# Fitting an antibody to a charged helical surface

How does an antibody grip a helix whose nonpolar patches lie among acids and bases? Covering a charge strips away its water, a cost that usually has to be repaid with a salt bridge or hydrogen bond. This site on a bacterial cytoplasmic protein poses that problem to an antibody Fv.

Target: MKVAEKDIVVQGMLDDEYGRCREVIEALLAKAENYPRGALNVRRKQNKGKEYVYHYLVRRDGKKVINRHISEKELPELQNLIEEREKCRKEIRAYKKRMAYLEKLLNKPNPGGGRHESAA

Starting Fv: VH: QVQLVQSGAEVKKPGSSVKVSCKASGYTDDFYTISWVRQAPGQGLEYLGIILLLSGKTNYNEKFKGRVTITADKSTSTAYMELSSLRSEDTAVYYCARRKIPISSNGPDPFVWGQGTMVTVSS VL: DVVMTQSPLSLPVTLGQPASISCRSSQSVNYSNGHRRLYWFQQRPGQSPRRLIYKASNRDSGVPDRFSGSGSGTDFTLKISRVEAEDVGVYYCMQRTFMSLTFGQGTKLEIK

Folding the sequences together gives this model.
Amino acid sequence: MKVAEKDIVVQGMLDDEYGRCREVIEALLAKAENYPRGALNVRRKQNKGKEYVYHYLVRRDGKKVINRHISEKELPELQNLIEEREKCRKEIRAYKKRMAYLEKLLNKPNPGGGRHESAA
Amino acid sequence: QVQLVQSGAEVKKPGSSVKVSCKASGYTDDFYTISWVRQAPGQGLEYLGIILLLSGKTNYNEKFKGRVTITADKSTSTAYMELSSLRSEDTAVYYCARRKIPISSNGPDPFVWGQGTMVTVSS
Amino acid sequence: DVVMTQSPLSLPVTLGQPASISCRSSQSVNYSNGHRRLYWFQQRPGQSPRRLIYKASNRDSGVPDRFSGSGSGTDFTLKISRVEAEDVGVYYCMQRTFMSLTFGQGTKLEIK
């Protein structure tokens, strides 16, 4: 039986792309460590007929929920940093989806149920 | 096109420190690693450590952990290697080398070497 | 820890004849699992190292086609089909991960 050369070449190309995607994810994870975790929570309070708006950074630290007040001066920079982290996470998810597809093409085991990723 | 330019030769006394710079040209939105490698006279290549410029994450050869510090200034695309408590056996040419992590599958960026920086440690 | 072992360490060759340099890794190169990569570098006398081969078998831009890399797993070979005078120097294999490098000892190629 003749082994098709383009099957060997295609397998090599898919392996290269899989390894590349893994390295990009590692770099994005490292980049994301430079940005704060959490979400901004807005609280409104009434005092003597005036409405005051307060911002809190809410995040989990293990089993605990951290709830830190954010000053109006600090808020714009914090919002930008949180957005940068979300960009990294979005890209990581996209690369993970590509890796899951490549695992399928590389004949990696599919653990059933039509799921395209293997080791979750 | 990527070029690495290192700082000039240095002569140091035992017990002092040296800090070598490595300036990379290129796009700031790409992932780069800068590695530091040295070569003592008549010897082979010896890895010191690496930094991912985008994050500042480092990893060091255990032989040099505690004496070597690698840093980066992302705004200038410059990496620095500082070696402390110098000894005569630290006399070597110190190279930086850059690796780009390609965004696309046909990213051609090579593993590029700087010109080298001679560091001489003598009394 | 990865150990890279080159053979031979000294390689005298007659001009125009082939040369072959072996590199063995203590840990397998696996592109898809460990993002490990194998490189070959040439260092001419008095110069910085120059990349010849990346991903075990891909020639870098401007590298003559008389240079070829092959191998997989733990065993790798650099071949020069016809040695020229400009090929004198030291050749290194290197395995890298995402955040580490390991060099072989080097192979000094000389003209007989």
């Amino acid at each position: 039986m003749k082994v098709a050369e383009k099957d060997i070449v295609v397998q090599g190309m898919l392996d290269d792309e899989y390894g590349r995607c893994r390295e990009v994810i590692e770099a994005l994870l490292a980049k994301a460590e430079n940005y704060p975790r959490g979400a901004l929570n807005v609280r409104r309070k009434q005092n003597k007929g005036k409405e005051y708006v307060y911002h809190y950074l809410v995040r989990r630290d293990g089993k605990k929920v951290i709830n830190r007040h954010i000053s109006e001066k600090e808020l714009p920079e914090l919002q930008n940093l949180i957005e940068e982290r979300e960009k990294c996470r979005k890209e990581i998810r996209a690369y993970k989806k590509r890796m899951a597809y490549l695992e399928k093409l590389l004949n990696k085991p599919n653990p059933g149920g039509g799921r395209h990723e293997s080791a979750a | 096109q990527v070029q690495l330019v290192q700082s000039g030769a240095e002569v140091k006394k035992p017990g002092s420190s040296v800090k070598v710079s490595c300036k990379a040209s290129g796009y700031t939105d790409d992932f780069y690693t800068i590695s530091w490698v040295r070569q003592a006279p008549g010897q082979g290549l010896e890895y010191l450590g690496i930094i991912l410029l985008l994050s500042g994450k480092t990893n060091y050869n255990e032989k040099f952990k505690g004496r070597v510090t690698i840093t980066a200034d992302k705004s200038t695309s410059t990496a620095y290697m500082e070696l402390s408590s110098l000894r005569s056996e630290d006399t070597a040419v110190y190279y930086c080398a850059r690796r780009k992590i390609p965004i696309s599958s046909n990213g051609p960026d090579p593993f590029v070497w700087g010109q080298g920086t001679m560091v001489t440690v003598s009394s | 820890d990865v150990v890279m072992t080159q053979s031979p360490l000294s390689l005298p060759v007659t001009l125009g004849q082939p040369a072959s340099i072996s590199c063995r890794s203590s840990q397998s190169v696996n592109y898809s699992n460990g993002h490990r990569r194998l490189y070959w570098f040439q260092q001419r006398p008095g110069q910085s190292p120059r990349r010849l081969i990346y991903k075990a078998s891909n020639r870098d831009s401007g590298v003559p086609d008389r240079f070829s890399g092959s191998g997989s797993g733990t065993d790798f070979t650099l071949k020069i089909s016809r040695v020229e005078a400009e090929d004198v120097g030291v050749y290194y294999c290197m395995q890298r991960t995402f955040m580490s490098l390991t060099f072989g000892q080097g192979t000094k190629l000389e003209i007989k």

All structures and outcomes here are computed, with nothing measured in a lab. Numbering is sequential along each chain, and antibody residues are marked heavy or light.

In the starting model, heavy R99 and light R96 form salt bridges with target E23, and light K55 pairs with target D16. Heavy F31, heavy L52 and light F98 gather around target A27, while CDR-H3 meets target R20. Each variant is compared with the reference, the best design so far.

## 1. Heavy I103V + light F98L

Heavy I103V + light F98L versus the starting reference: predicted far worse. In the reference, heavy I103 has a backbone hydrogen bond with target R20, and light F98 lies across target E23, E26 and A27. The variant has no reliable pose. Both swaps remove nonpolar surface, which may loosen the fit.

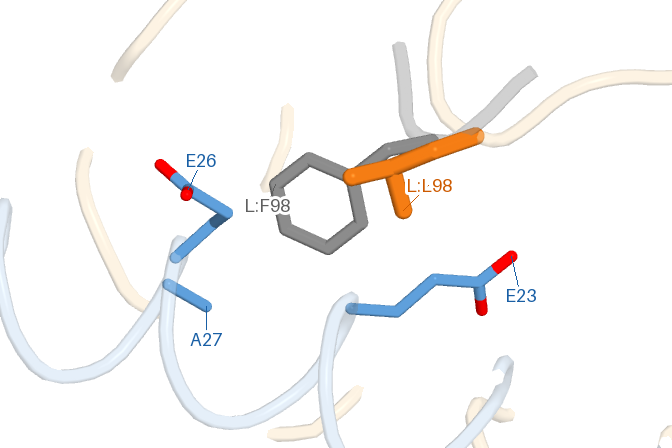
Light F98L beside target E23, E26 and A27, with the old side chain gray, the new one orange and target residues blue. In every panel, a dashed line is a polar contact in that particular model; the discussion ignores those that don't recur across predictions.

## 2. Light Y31I + light F98G

What light Y31I + light F98G produces is far weaker predicted binding. Light Y31 only grazes target D15, so losing the whole light F98 side chain seems the likelier cause. With no trustworthy placement of the variant, that remains an inference.

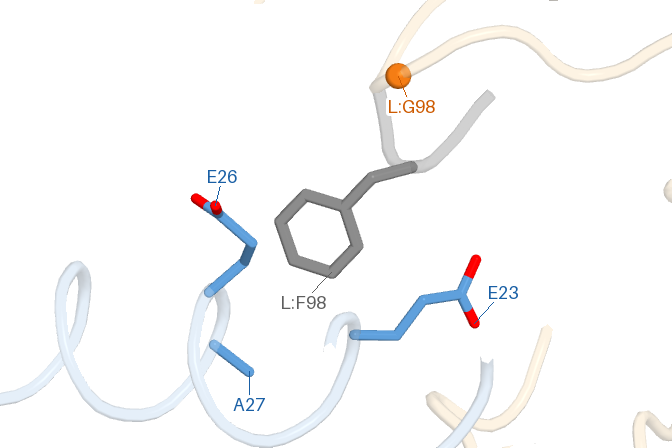
Light F98G overlaid on the reference pose, with target E23, E26 and A27.

## 3. Heavy P102E + light R96K

The heavy P102E + light R96K variant looks like a far worse binder in the model, and its pose is uncertain. Heavy P102 rests against target R20 and shares a backbone hydrogen bond with it. Glutamate offers a complementary charge but gives up proline's rigidity. Lysine at light 96 stays positive, yet may not reproduce arginine's forked grip on target E23.

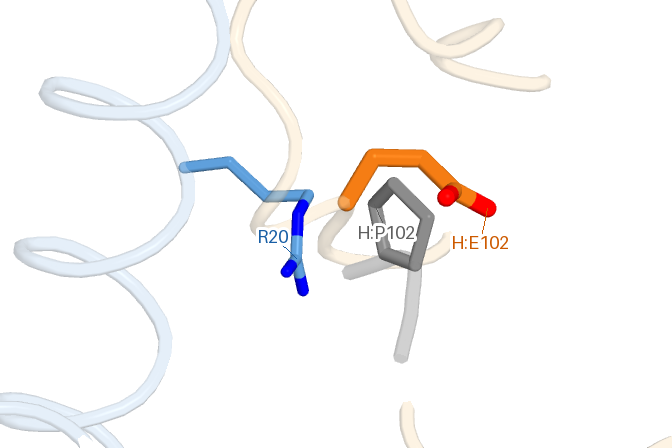
Heavy P102E overlaid on the reference pose, with target R20.

## 4. Heavy I103L + light H35Y

Set against the reference, heavy I103L + light H35Y is predicted to be better. The pose shifts, and leucine keeps the backbone bond with target R20 while reaching target V24. Where histidine only brushes target R22, tyrosine lies against target R22, E23 and E26 and hydrogen-bonds to that last glutamate. Either swap could account for the gain, and both enter the new reference.

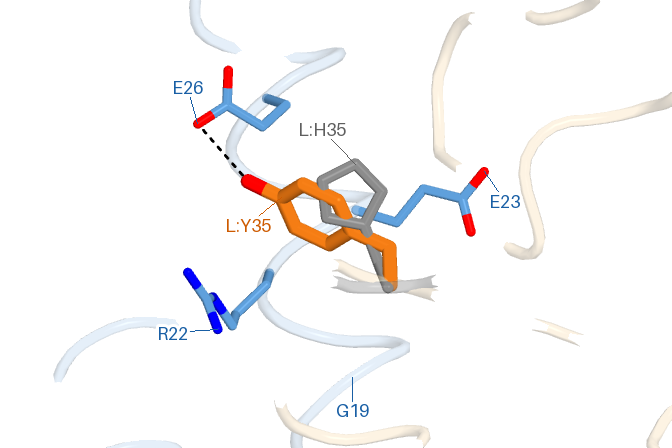
Light H35Y with target G19, R22, E23 and E26.

## 5. Light Y35E + light D60Y + light F98Y

Light Y35E + light D60Y + light F98Y yields much weaker computed binding, with no dependable pose. Glutamate replaces a well-seated ring near target E23 and E26, where like charges may repel. Light 98 also gains a hydroxyl to accommodate, while light D60 has no lasting target contact to lose.

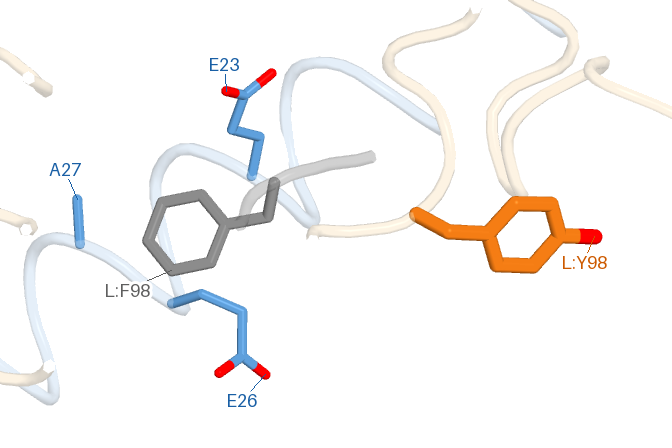
Light F98Y overlaid on the reference pose, with target E23, E26 and A27.

## 6. Heavy L52I + heavy P102L

With heavy L52I + heavy P102L, the modelled antibody looks like a far poorer binder and cannot be placed reliably. In the reference, heavy L52 skims target A30, whereas heavy P102 sits against target R20 and E23. Both charged and nonpolar replacements of this proline accompany large losses, suggesting that its ring shapes the loop.

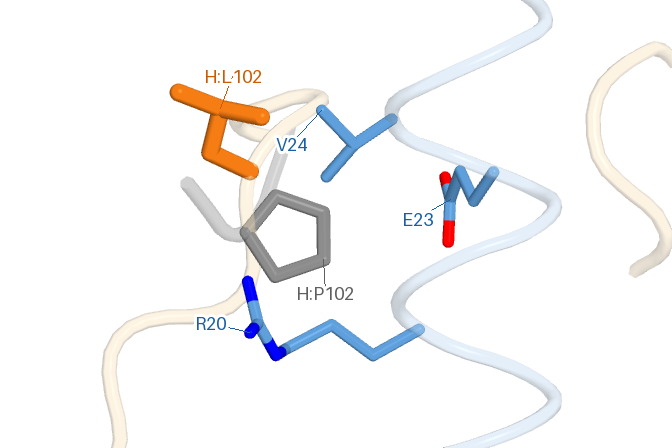
Heavy P102L overlaid on the reference pose, with target R20, E23 and V24.

## 7. Light G34E + light Y35Q

Light G34E + light Y35Q versus the reference: predicted worse. Neither new residue holds on to the target, so glycine's faint touch on target R22 disappears along with tyrosine's packing and hydrogen bond. The pose shifts and light R37 gains a salt bridge with target E23, apparently too little compensation.

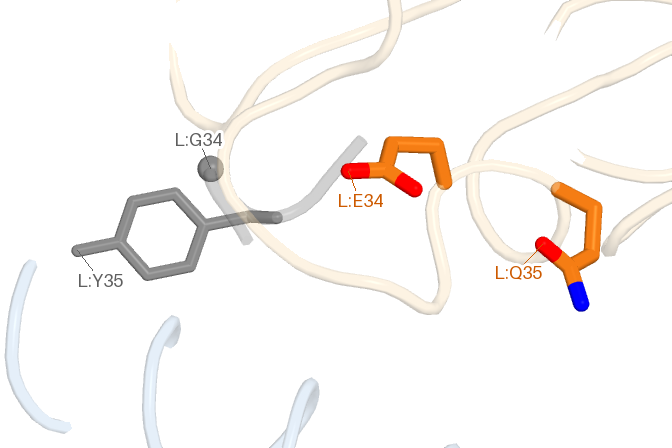
Light G34E + light Y35Q, with the reference antibody overlaid on the variant's pose.

## 8. Heavy K57R + light N33H + light R37Y

What heavy K57R + light N33H + light R37Y produces is tighter predicted binding. Light R37 hovers at the edge of target D16, G19 and R20, whereas tyrosine settles against target E23. Heavy 57 gains packing on target A30, light 33 loses a marginal contact with target R22, and light Y35 stops packing on target E26. Trading a loosely engaged charge for a seated ring plausibly helps, though no swap is isolated. All three carry forward.

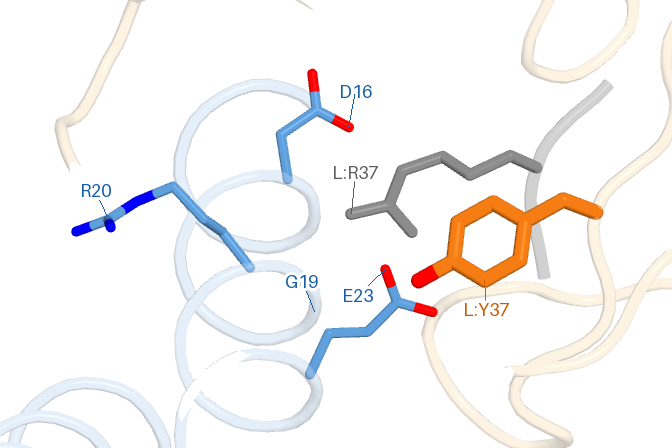
Light R37Y with target D16, G19, R20 and E23.

## 9. Heavy S104Y + light Y37H

The heavy S104Y + light Y37H variant looks like a worse binder in the prediction. Tyrosine at heavy 104 merely grazes target R20, as serine does, and the smaller ring at light 37 scarcely reaches target E23. Elsewhere, heavy F31 leaves target L28, and heavy S105 loses a hydrogen bond to target E17.

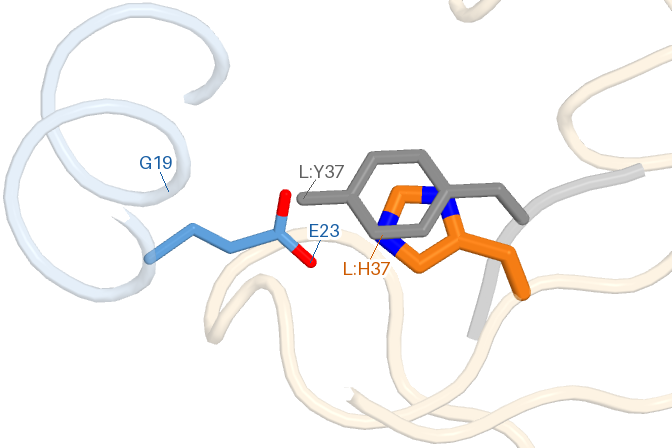
Light Y37H with target G19 and E23.

## 10. Heavy R57K + light S32R

Compared with the reference, heavy R57K + light S32R is computed to be better. The restored lysine keeps the packing on target A30. Serine at light 32 simply rests on target D15, while arginine forms a salt bridge with it, makes a backbone hydrogen bond with target R22 and lies against target L106. These contacts suggest that arginine's charge and reach both matter. This variant becomes the reference.

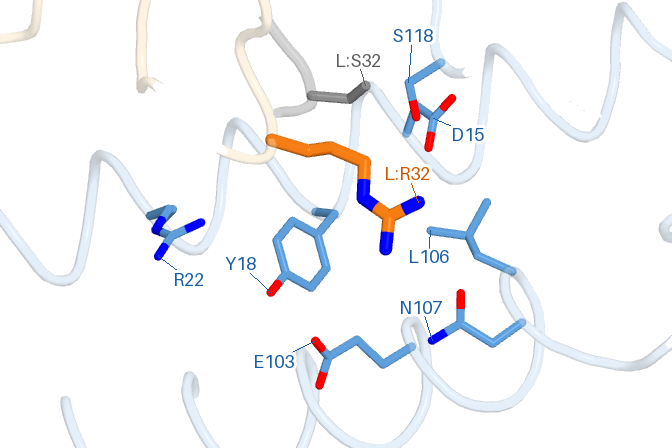
Light S32R with nearby target residues, including D15, R22 and L106.

## 11. Heavy L103I + light M99P

Heavy L103I + light M99P gives far weaker predicted binding and no credible pose. Isoleucine branches closer to the backbone and may forfeit leucine's contact with target V24. Light M99 has no stable contact, but proline there could distort the loop carrying light R96 and F98.

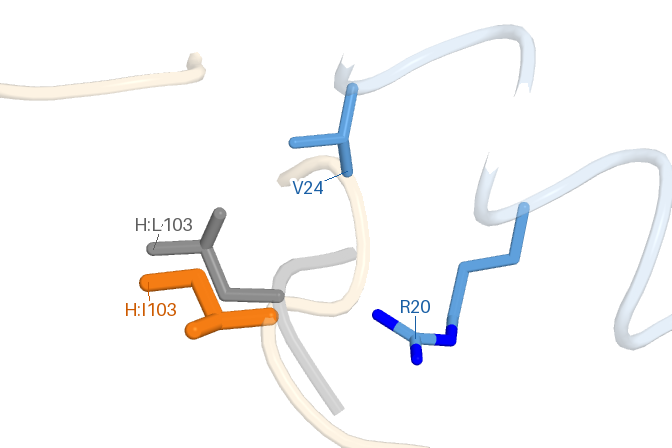
Heavy L103I with target R20 and V24.

## 12. Heavy L54F + light Y37L

As modelled, heavy L54F + light Y37L looks like a much worse binder. Phenylalanine stays on target K31 but trades target A27 for target Y35. Leucine at light 37 loses target E23, and the salt bridge between light K55 and target D16 breaks. New packing by heavy I101 on target A27 and light Y35 on target E23 does not appear to cover these losses.

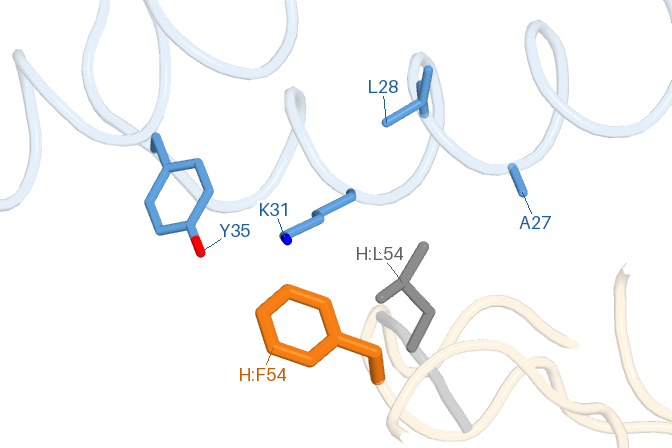
Heavy L54F with target A27, L28, K31 and Y35.

## 13. Heavy K57V + light F98Y

Heavy K57V + light F98Y versus the reference: predicted far worse. The short valine hardly reaches target A30. Tyrosine keeps target E23 and E26 but loses target A27, perhaps because its hydroxyl displaces the ring. The backbone hydrogen bond to target N34 passes from heavy S55 to heavy L54.

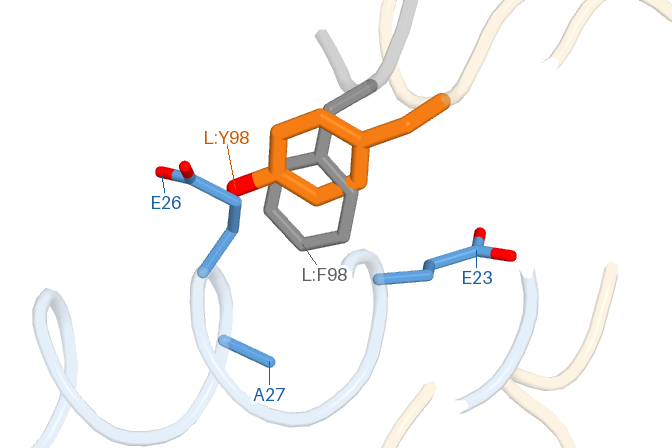
Light F98Y with target E23, E26 and A27.

## 14. Heavy R99Y + light R32H + light F98A

What heavy R99Y + light R32H + light F98A produces is much weaker expected binding, with the pose unresolved. The swaps remove arginines paired with target E23 and D15, along with a ring covering target A27. Any of these could be costly, and their shares cannot be separated.

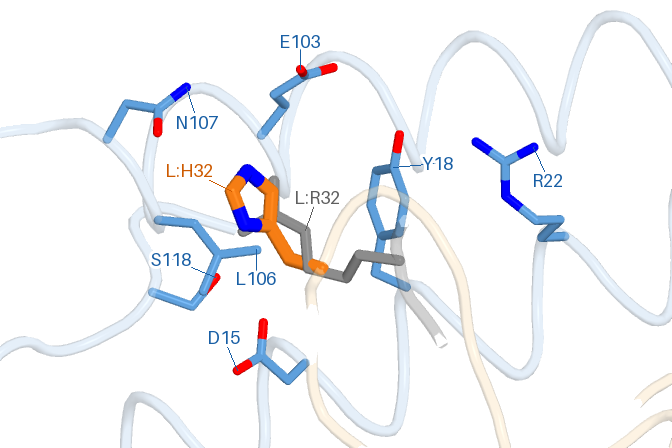
Light R32H with nearby target residues, including D15, R22 and L106.

## 15. Heavy K57V + heavy L103I + light R32K

The heavy K57V + heavy L103I + light R32K variant is predicted to be a far worse binder. Lysine only skirts target D15, L106 and N107, so positive charge alone does not seem to replace arginine. Isoleucine keeps the backbone bond with target R20 but loses target V24. Valine again falls almost short of target A30, and heavy L54 comes off target A27.

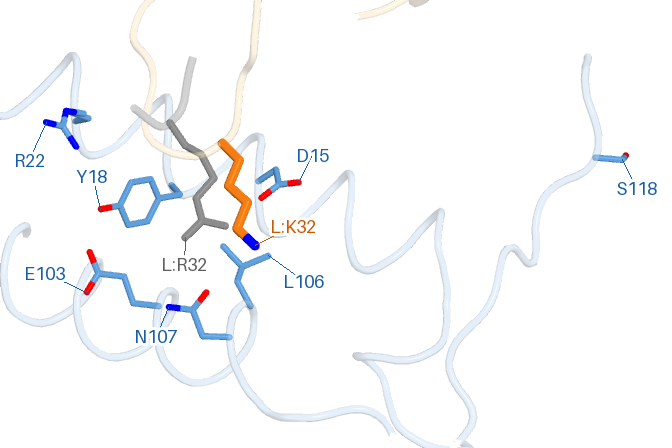
Light R32K with nearby target residues, including D15, L106 and N107.

## 16. Heavy L52I + heavy S105F

Against the reference, heavy L52I + heavy S105F is computed to be far worse. Phenylalanine lies on target M13 and E17, where serine only brushes target E17 and R20. The pose shifts, heavy D30 pairs with target K31, and light Y37 hydrogen-bonds to the backbone of target G19. However, heavy 52 and 54 both leave target A27, and light Y35 loses its hydrogen bond to target R22. The new contacts may come at the expense of the central fit.

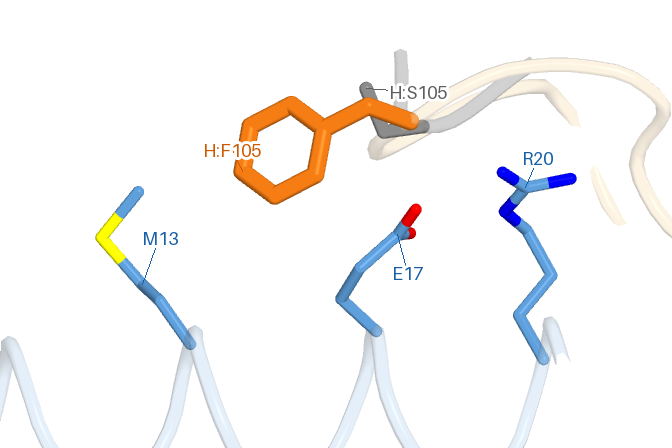
Heavy S105F with target M13, E17 and R20.

## The resulting design

The best design is variant 10, which differs from the start by heavy I103L + light S32R + light N33H + light H35Y + light R37Y. It is predicted to bind far better than the start, with moderate confidence in its interface.

Final Fv: VH: QVQLVQSGAEVKKPGSSVKVSCKASGYTDDFYTISWVRQAPGQGLEYLGIILLLSGKTNYNEKFKGRVTITADKSTSTAYMELSSLRSEDTAVYYCARRKIPLSSNGPDPFVWGQGTMVTVSS VL: DVVMTQSPLSLPVTLGQPASISCRSSQSVNYRHGYRYLYWFQQRPGQSPRRLIYKASNRDSGVPDRFSGSGSGTDFTLKISRVEAEDVGVYYCMQRTFMSLTFGQGTKLEIK

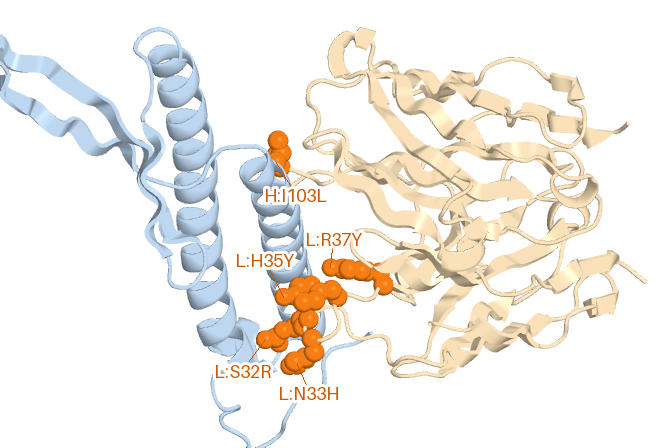
The final complex, with the target pale blue, the antibody pale orange and side chains that differ from the start as orange spheres.

## What this target wants

Because the swaps always come in groups, preferences at single positions are inferences. The predictions favor a positive partner for each of three target acids: light R32 for D15, light K55 for D16, and heavy R99 with light R96 for E23. They also favor rings along the helix, with tyrosine at light 35 and 37 and phenylalanine at light 98.

On the heavy chain, they favor proline at 102 against target R20, leucine at 103 reaching target V24, and a long side chain at 57 beside target A30. Heavy F31, L52 and L54 supply nonpolar cover for target A27.

The predictions argue against shrinking the light-chain rings, adding a hydroxyl at light 98, or placing an acid at light 35. They also discourage extra bulk that comes with lost packing on target A27. Even lysine for arginine, or isoleucine for leucine, calls for caution, since this surface appears to select for shape and reach as well as charge.